# Antibody Fv designs against Pseudomonas thioredoxin 1

Target, thioredoxin 1 from Pseudomonas: MAIIEASDEVFTKEVLQASTPVVVEFSKPGVNKYPDPKDGTVMEQANNSSRMNEILDALSVDYGDRVKFVRIDLDSNPESAKLCGIAEAPALFFIQRAPEFHLKFWIKKRIDAMLE

Starting Fv, with heavy (H:) and light (L:) chains each numbered sequentially: VH: QVQLVQSGAEVKKPGSSVKVSCKASGGNFNTSTIGWVRQAPGQGLEWVGSVVVIADTTNYARKFQGRVTITADKSSNIAYMELTSLRFEDTAVYYCARNLQDEGFIDLVAALGKLGVWGQGTTVTVSS VL: QSALTQPPSASGSPGQSVTISCTGTYNDVENFDFVSWYQQHAGKVPKLMIFEVSKRPSGVPDRFSGSKSGNTASLTVSGLQAEDEADYYCSSVDLSEGILVFGGGTKLTVL

In silico complex, binder last:
């Protein structure tokens, strides 16, 4: 299943009322820029939100319809961020009913391993 | 520091109602589950009900269904339990309790299995 | 809805191990993945000692351990100390109804 781009207006419908487990990413994708210490030219590196986006794009394919992946832009959606207590990106938020307990456990484990 | 502070002791007559408050500080109230557990004098622990705060989802023990209302106020970080049609056997200490939280996780049901932070208790005495 | 049966009392001498059982009336494996144990000293609030069968919250000593087999969960207190004298309650979550059930409690006496 493709990742759903969501907002404050649809948070309850897409996240809280979902029939499957939900992985929510609060994201602020971009690049970090810094001078090359050898010659001062500008170097760029994908930021941590952009790296997390790639990880979740891969996991969304693997899990298909079993897990709903939702991406929320942190800067544009302050109400969802406040509700979840999120101040910085990337931040992951798992929402699951207990019947899907083992699936939530394995998703977290895979994400943690891919971040190492 | 995560804490739950409850309202003071209450003495009530049969047939009346009581509303106990539970103010949370520390942690994230919105992503918590608040359970209510009572203990009659000399008796064991008895679950009354709970609220999953972010979803406003409530569940009540069957014996209290129809007499209990549990609510949560996200703006003040206060949970409430109201018990109506009070009987002598409702005399108990009423505790609120909050689940242990893992950062970035909400388990809508299984959080009840890890009530790790407890309020000090509110004694409710029903007497004529 | 599940019911949980505990022995009303248990006892042991200092340094020994004591096991307290908690048996459900239905064989529901999912409910028994969410068994918890609470300690309550006289006049005090309950304290979570074990959750998810065998996990300890921070600050709970490892001489408290939990396990399960079928529809029976067990709390084992090893190296028994005088301060372990308390009431112990098991609990489980009924996943289908979203409710919590407590056992009747076990009074642990240290001899």
């Amino acid at each position: 299943m493709a990742i759903i781009e969501a907002s404050d207006e649809v948070f309850t419908k897409e996240v809280l009322q979902a029939s499957t487990p939900v992985v929510v990413e609060f994201s602020k994708p971009g690049v970090n820029k810094y001078p090359d210490p050898k010659d001062g030219t500008v170097m760029e590196q994908a930021n941590n939100s952009s790296r997390m986006n790639e990880i979740l794009d891969a996991l969304s394919v693997d899990y298909g319809d079993r897990v709903k992946f939702v991406r929320i832009d942190l800067d544009s959606n302050p109400e969802s961020a406040k509700l979840c207590g999120i101040a910085e990106a990337p931040a992951l938020f798992f929402i699951q009913r207990a019947p899907e307990f083992h699936l939530k456990f394995w998703i977290k484990k895979r994400i943690d391993a891919m971040l190492e | 520091q995560v804490q739950l502070v409850q309202s003071g002791a209450e003495v009530k007559k049969p047939g009346s109602s009581v509303k106990v408050s539970c103010k949370a500080s520390g942690g994230n109230f919105n992503t918590s589950t608040i359970g209510w557990v009572r203990q009659a004098p000399g008796q064991g622990l008895e679950w009354v009900g709970s609220v999953v705060v972010i979803a406003d989802t409530t569940n009540y023990a069957r014996k209290f269904q129809g007499r209990v209302t549990i609510t949560a106020d996200k703006s003040s970080n206060i949970a409430y339990m109201e018990l109506t049609s009070l009987r002598f056997e409702d005399t108990a200490v009423y505790y609120c309790a909050r689940n242990l939280q893992d950062e970035g996780f909400i388990d809508l049901v299984a959080a009840l299995g890890k009530l790790g932070v407890w309020g000090q208790g509110t004694t409710v005495t029903v007497s004529s | 809805q599940s019911a949980l049966t505990q022995p009303p009392s248990a006892s042991g001498s200092p340094g020994q191990s004591v096991t307290i059982s908690c048996t459900g009336t239905y064989n529901d494996v999912e409910n028994f993945d969410f068994v918890s144990w609470y300690q309550q000293h006289a006049g005090k609030v309950p304290k979570l000692m074990i959750f998810e069968v065998s996990k300890r919250p921070s600050g709970v000593p490892d001489r408290f351990s939990g396990s399960k087999s079928g529809n029976t969960a067990s709390l084992t207190v090893s190296g028994l100390q005088a301060e372990d004298e308390a009431d112990y309650y098991c609990s489980s979550v009924d996943l289908s109804e979203g409710i919590l059930v407590f056992g009747g409690g076990t009074k642990l006496t240290v001899l």

All structures here were modeled, and every binding outcome is a prediction drawn from them rather than a measurement.

## CDR-H3 along the target's strand and adjoining loop

The first design combined H:p.Glu103Asp and H:p.Gly104Asn, which the model said strengthened the interface relative to the start. H:Glu103 had made no steady contact, whereas the backbone of H:Asp103 hydrogen-bonded to the target's Lys104. H:Asn104 kept the glycine's backbone hydrogen bond with the target's Phe94, while its side chain bonded to the backbone of Leu92 and lay against Phe93. H:Ile106 lost contact with the target's Ile95.

A short amide suits the exposed backbone of a strand, although the gain could not be assigned to either edit alone. Both were carried forward.

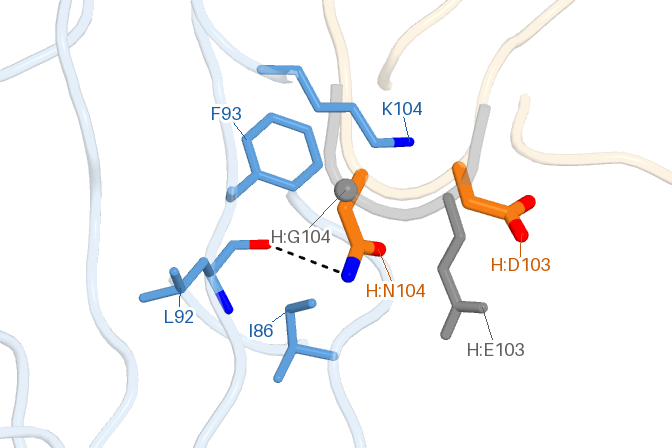
H:p.Gly104Asn and H:p.Glu103Asp beside the target's Leu92, Phe93 and Lys104, with old side chains gray, new ones orange and target residues blue. Here and below, any dashes link polar atoms that lie close in one sampled model; the text goes by what most predictions agree on, which may be fewer bonds.

Carrying H:p.Val109Asp, the binder was predicted to bind better than the best design so far. The valine had only grazed the target's Arg97. The aspartate rested against Arg97 and Ala98, forming a salt bridge with the arginine and a hydrogen bond to the alanine's backbone. H:Ile106 also regained the target's Ile95, and L:Phe34 met its Phe101. A carboxylate probably suited this loop because it could use both the charge and the backbone. The edit was kept.

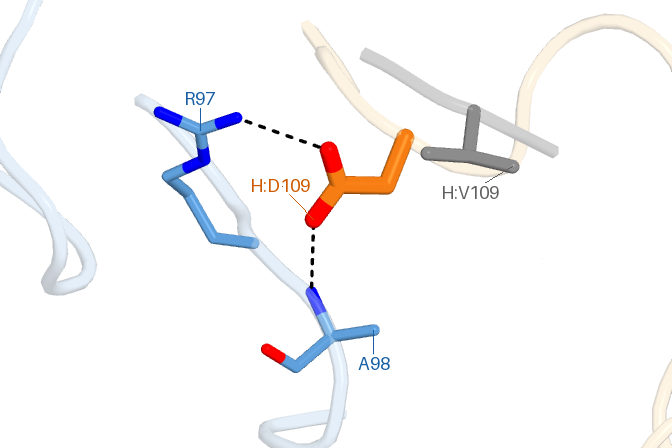
H:p.Val109Asp beside the target's Arg97 and Ala98.

As far as predicted binding went, H:p.Asp107Asn was detrimental. The aspartate had lain against the target's Gln96 and hydrogen-bonded to it; the asparagine instead touched Arg97 and bonded to Glu100. H:Leu108 lost the target's Arg97, and L:Phe34 lost its Phe101. Swapping carboxylate for amide changes charge and hydrogen bonding with little change in size, and the new partners apparently did not make up for the old. H:Asp107 stayed.

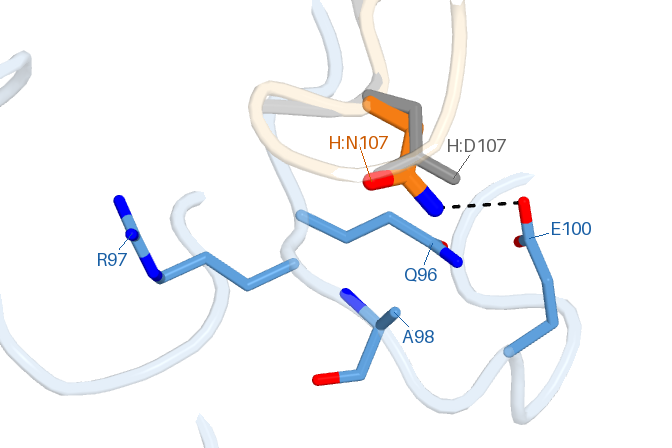
H:p.Asp107Asn with the target's Gln96, Arg97, Ala98 and Glu100.

The model said H:p.Asn104Thr greatly weakened the interface. Threonine preserved the backbone bond with the target's Phe94 but gave up the asparagine's bond to Leu92 and its contact with Phe93. Nearby, H:Asp102 no longer packed against the target's Lys104, H:Asp103 lost its bond to that lysine, and H:Leu108 left Arg97. The shorter, branched side chain probably could not reach where the amide had, and the edit was dropped.

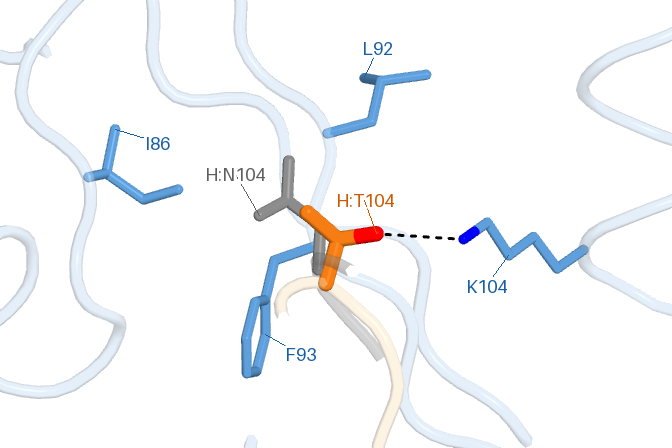
H:p.Asn104Thr near the target's Ile86, Leu92, Phe93 and Lys104.

With H:p.Asp102Pro, the binder was expected to bind far less well than the best design so far. H:Asp102 had leaned on the target's Lys104 and formed a salt bridge with it, while proline hardly reached the lysine. Losing the charge pair was the likeliest cause, though proline's rigid backbone may also have strained the loop. The aspartate was retained.

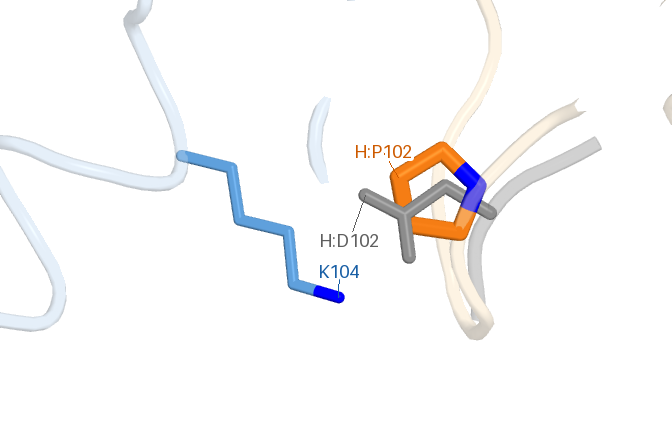
H:p.Asp102Pro beside the target's Lys104.

For modeled binding, H:p.Phe105Trp was strongly detrimental. Tryptophan touched the same target residues as phenylalanine, namely Phe94, Gln96 and Lys104, and the only loss was the packing of H:Asp102 against that lysine. The larger ring may have crowded its neighbors, but the contacts did not explain so large a drop. H:Phe105 remained.

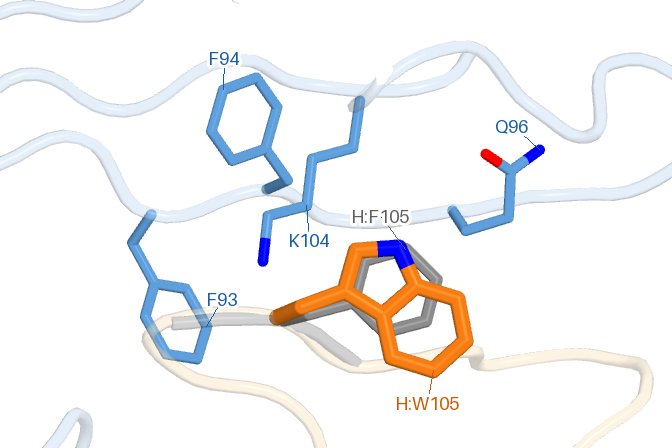
H:p.Phe105Trp among the target's Phe93, Phe94, Gln96 and Lys104.

The next design paired H:p.Asp103Glu with H:p.Asp109Glu, and the model said the interface weakened. H:Glu103 maintained the backbone bond to the target's Lys104. H:Glu109 still touched the target's Arg97 but lost the salt bridge, along with the packing and hydrogen bond at Ala98, and H:Leu108 slipped off Arg97. The contacts suggested that the longer side chain fitted poorly at H:109, although neither edit was isolated. Both were discarded.

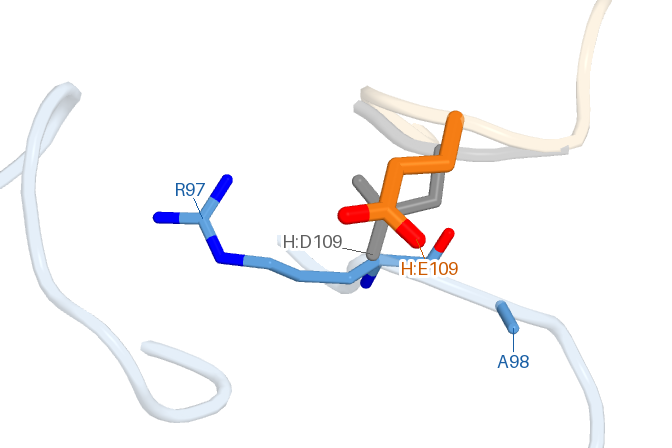
H:p.Asp109Glu beside the target's Arg97 and Ala98.

Carrying H:p.Asp103Gly, the binder was severely impaired in predicted binding relative to the best design so far. The backbone bond from this position to the target's Lys104 disappeared, as did the packing and salt bridge between H:Asp102 and that lysine. H:Thr31 also lost the target's Phe93. Since aspartate and glutamate could each support the backbone bond, glycine may have left the loop too flexible to hold it. H:Asp103 was kept.

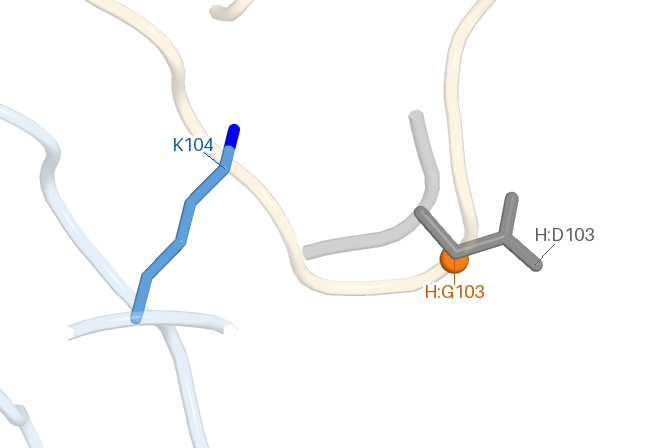
H:p.Asp103Gly next to the target's Lys104.

In terms of computed binding, H:p.Asn104Met was highly unfavorable. Methionine kept the backbone bond with the target's Phe94 and packed against Leu92, Phe94 and Lys108, but lost the hydrogen bond to Leu92 and the contact with Phe93. H:Thr31 also left Phe93, H:Asp102 stopped packing against the target's Lys104, and H:Asp103 lost its bond to it. As with threonine, the result suggested that the amide's bond to the strand was hard to replace, even with added nonpolar contact. The edit was not adopted.

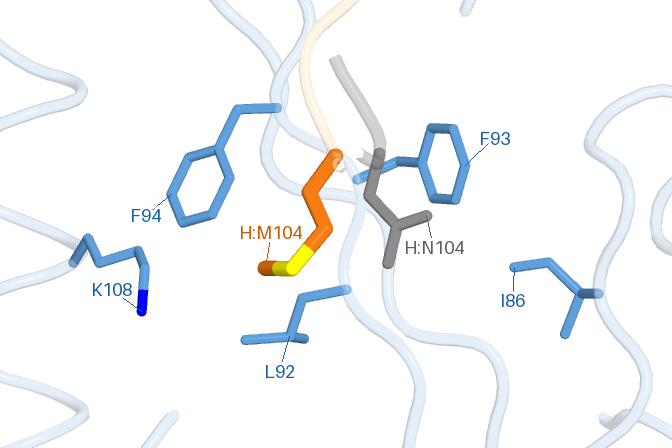
H:p.Asn104Met with the target's Leu92, Phe93, Phe94 and Lys108.

## CDR-H2 at the target's helices and CDR-H3 at its Gln96 to Ala98

The model said H:p.Ile54Arg sharply weakened the interface. In CDR-H2, the isoleucine had nestled against the target's helical residues Leu16 and Leu83. With arginine, the complex could not be placed reliably, so there were no new contacts to compare. Burying a charge between leucines would plausibly be costly, and the edit was set aside.

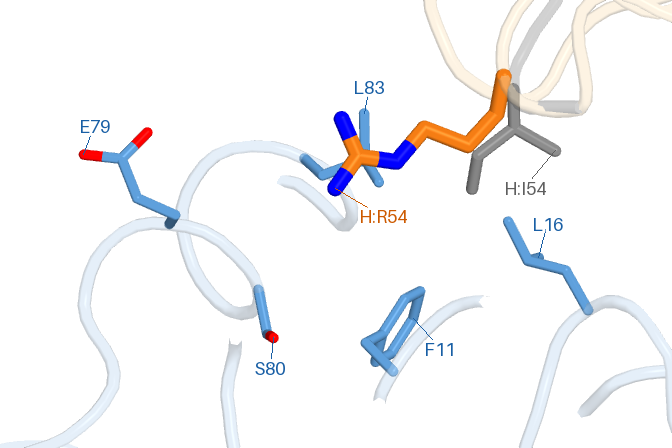
H:p.Ile54Arg laid onto the earlier design's pose, near the target's Phe11, Leu16, Glu79, Ser80 and Leu83.

With H:p.Asp107Arg, the binder was predicted to be much poorer at binding than the best design so far. The aspartate's hydrogen bond to the target's Gln96 gave way to glancing contact along Gln96 to Pro99. H:Asp102 lost its packing on the target's Lys104, H:Asp103 its bond to that lysine, and H:Ile106 its contact with Ile95. A long, positive side chain seemed unable to stand in for the compact acid, so H:Asp107 stayed.

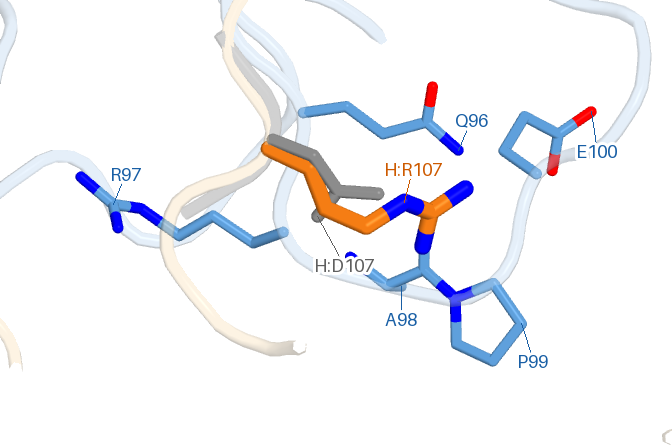
H:p.Asp107Arg along the target's Gln96, Arg97, Ala98, Pro99 and Glu100.

As far as expected binding went, H:p.Asp109Leu was detrimental. Leucine still lay against the target's Arg97 but could form neither the salt bridge nor the hydrogen bond to Ala98, which it no longer packed against. L:Phe34 shifted from the target's Phe101 to Pro99. Together with the valine and glutamate results, this suggested that the site needed both polar chemistry and a short reach. The aspartate remained.

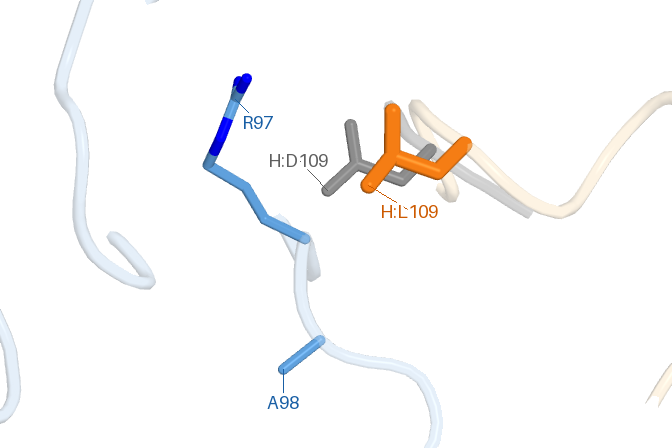
H:p.Asp109Leu beside the target's Arg97 and Ala98.

According to the model, H:p.Ile54Phe strengthened the interface. Phenylalanine kept the isoleucine's contacts with the target's Leu16 and Leu83 and extended to Phe11, Cys84, Phe93 and Ile95, apparently filling a hydrophobic pocket between the helices and the strand. L:Leu95 also reached the target's Phe101.

In exchange, H:Phe105 lost the target's Phe94, H:Leu108 lost Arg97, and the salt bridge from H:Asp109 to Arg97 broke. The fuller pocket presumably outweighed these losses, and this became the best design so far.

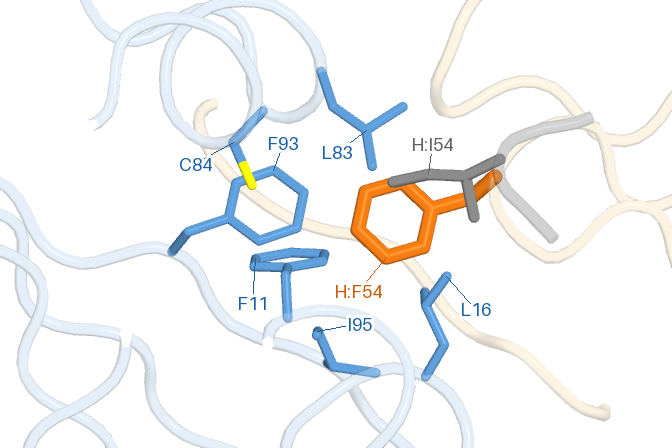
H:p.Ile54Phe among the target's Phe11, Leu16, Leu83, Cys84, Phe93 and Ile95.

Carrying H:p.Asp107Ser, the binder was impaired in modeled binding relative to that design. Serine merely brushed the target's Gln96, where aspartate had packed and hydrogen-bonded, and L:Leu95 lost the target's Phe101. A small hydroxyl was apparently no substitute for the carboxylate, and the edit was dropped.

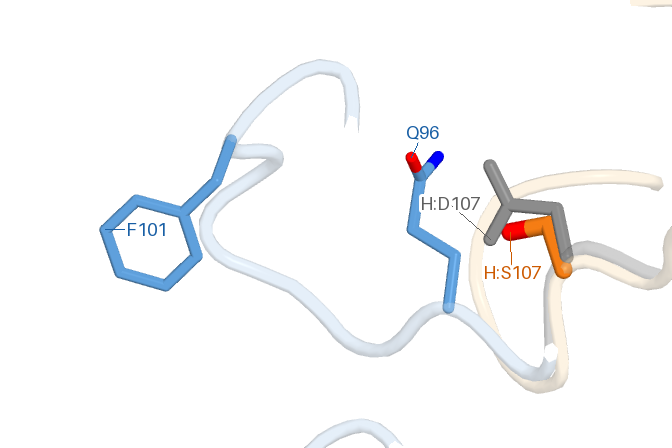
H:p.Asp107Ser with the target's Gln96 and Phe101.

For predicted binding, H:p.Phe54Tyr was very damaging. Phenylalanine had been surrounded by the target's nonpolar side chains, and with tyrosine the model settled on no dependable arrangement of the complex. The added hydroxyl may have found neither room nor a hydrogen-bond partner. That would fit the arginine result, though no contacts were available to confirm it. H:Phe54 was retained.

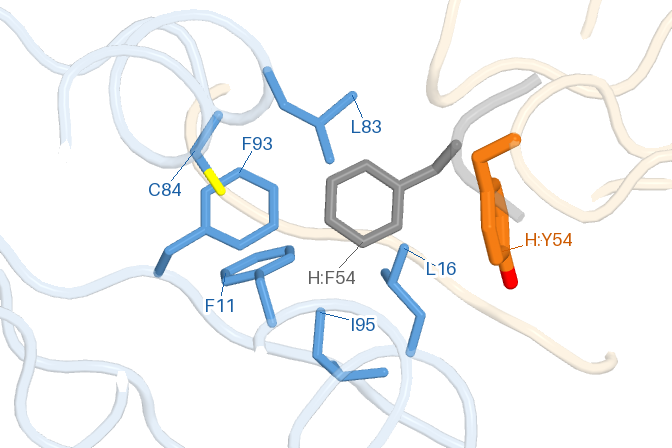
H:p.Phe54Tyr with the target's Phe11, Leu16, Leu83, Cys84, Phe93 and Ile95.

## CDR-H3 and CDR-L1 around the target's Gln96 and Phe101

Another design combined H:p.Asp107Glu and L:p.Phe34Asp, which the model said greatly weakened the interface. H:Glu107 still touched the target's Gln96 but without the hydrogen bond, and L:Asp34 made no steady contact where the aromatic ring had met the target's Phe101. L:Leu95 also left Phe101, and H:Asp109 lost its bond to Ala98.

H:Asn104 and H:Phe105 gained packing against the target's Phe94, and H:Asn104 bonded to its Lys104, evidently without compensating. Either the longer acid or the loss of nonpolar cover on Phe101 could have been responsible. Neither edit was kept.

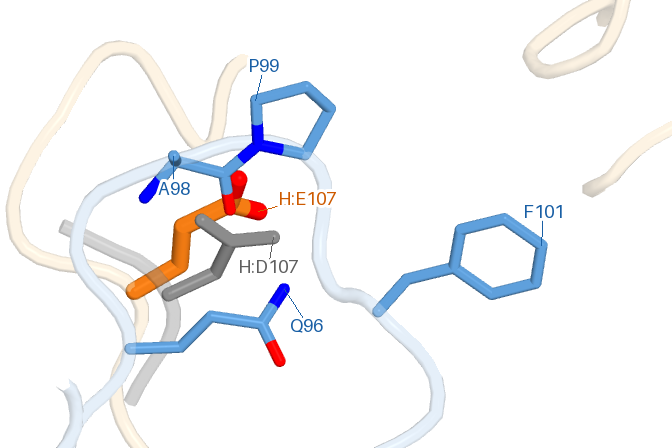
H:p.Asp107Glu near the target's Gln96, Ala98, Pro99 and Phe101.

## The resulting interface

The best design overall carried H:p.Ile54Phe, H:p.Glu103Asp, H:p.Gly104Asn and H:p.Val109Asp. It was predicted to bind far better than the start, with a confidently modeled interface.

Final Fv: VH: QVQLVQSGAEVKKPGSSVKVSCKASGGNFNTSTIGWVRQAPGQGLEWVGSVVVFADTTNYARKFQGRVTITADKSSNIAYMELTSLRFEDTAVYYCARNLQDDNFIDLDAALGKLGVWGQGTTVTVSS VL: QSALTQPPSASGSPGQSVTISCTGTYNDVENFDFVSWYQQHAGKVPKLMIFEVSKRPSGVPDRFSGSKSGNTASLTVSGLQAEDEADYYCSSVDLSEGILVFGGGTKLTVL

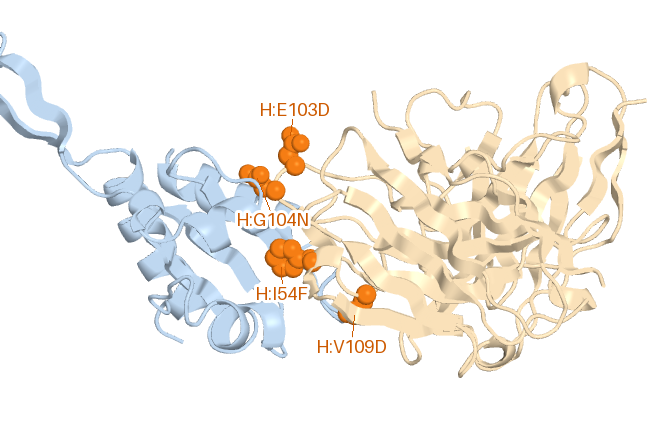
The whole final complex, with the target pale blue, the binder pale orange and side chains that differ from the start shown as orange spheres.

Against this target, the predictions favored a CDR-H3 running along the strand, with backbone hydrogen bonds from H:Asn104, H:Ile106 and H:Leu108 to the target's Phe94 and Gln96. They also favored a nonpolar aromatic ring at H:54 in the pocket lined by Phe11, Leu16, Leu83, Cys84, Phe93 and Ile95. Around this core, H:Asn30 and H:Lys74 met the target's Leu83, H:Thr31 its Phe93, and L:Phe34 and L:Leu95 its Phe101.

The preferred polar side chains were short: aspartate at H:102 for the target's Lys104, asparagine at H:104 for the Leu92 backbone, aspartate at H:107 for Gln96, and aspartate at H:109 for Arg97 and the Ala98 backbone. The predictions argued against a charge or hydroxyl at H:54, proline at H:102, glycine at H:103 and a larger ring at H:105. They also disfavored every replacement tried for H:Asn104, H:Asp107 and H:Asp109, although the glutamates were tested only alongside other edits.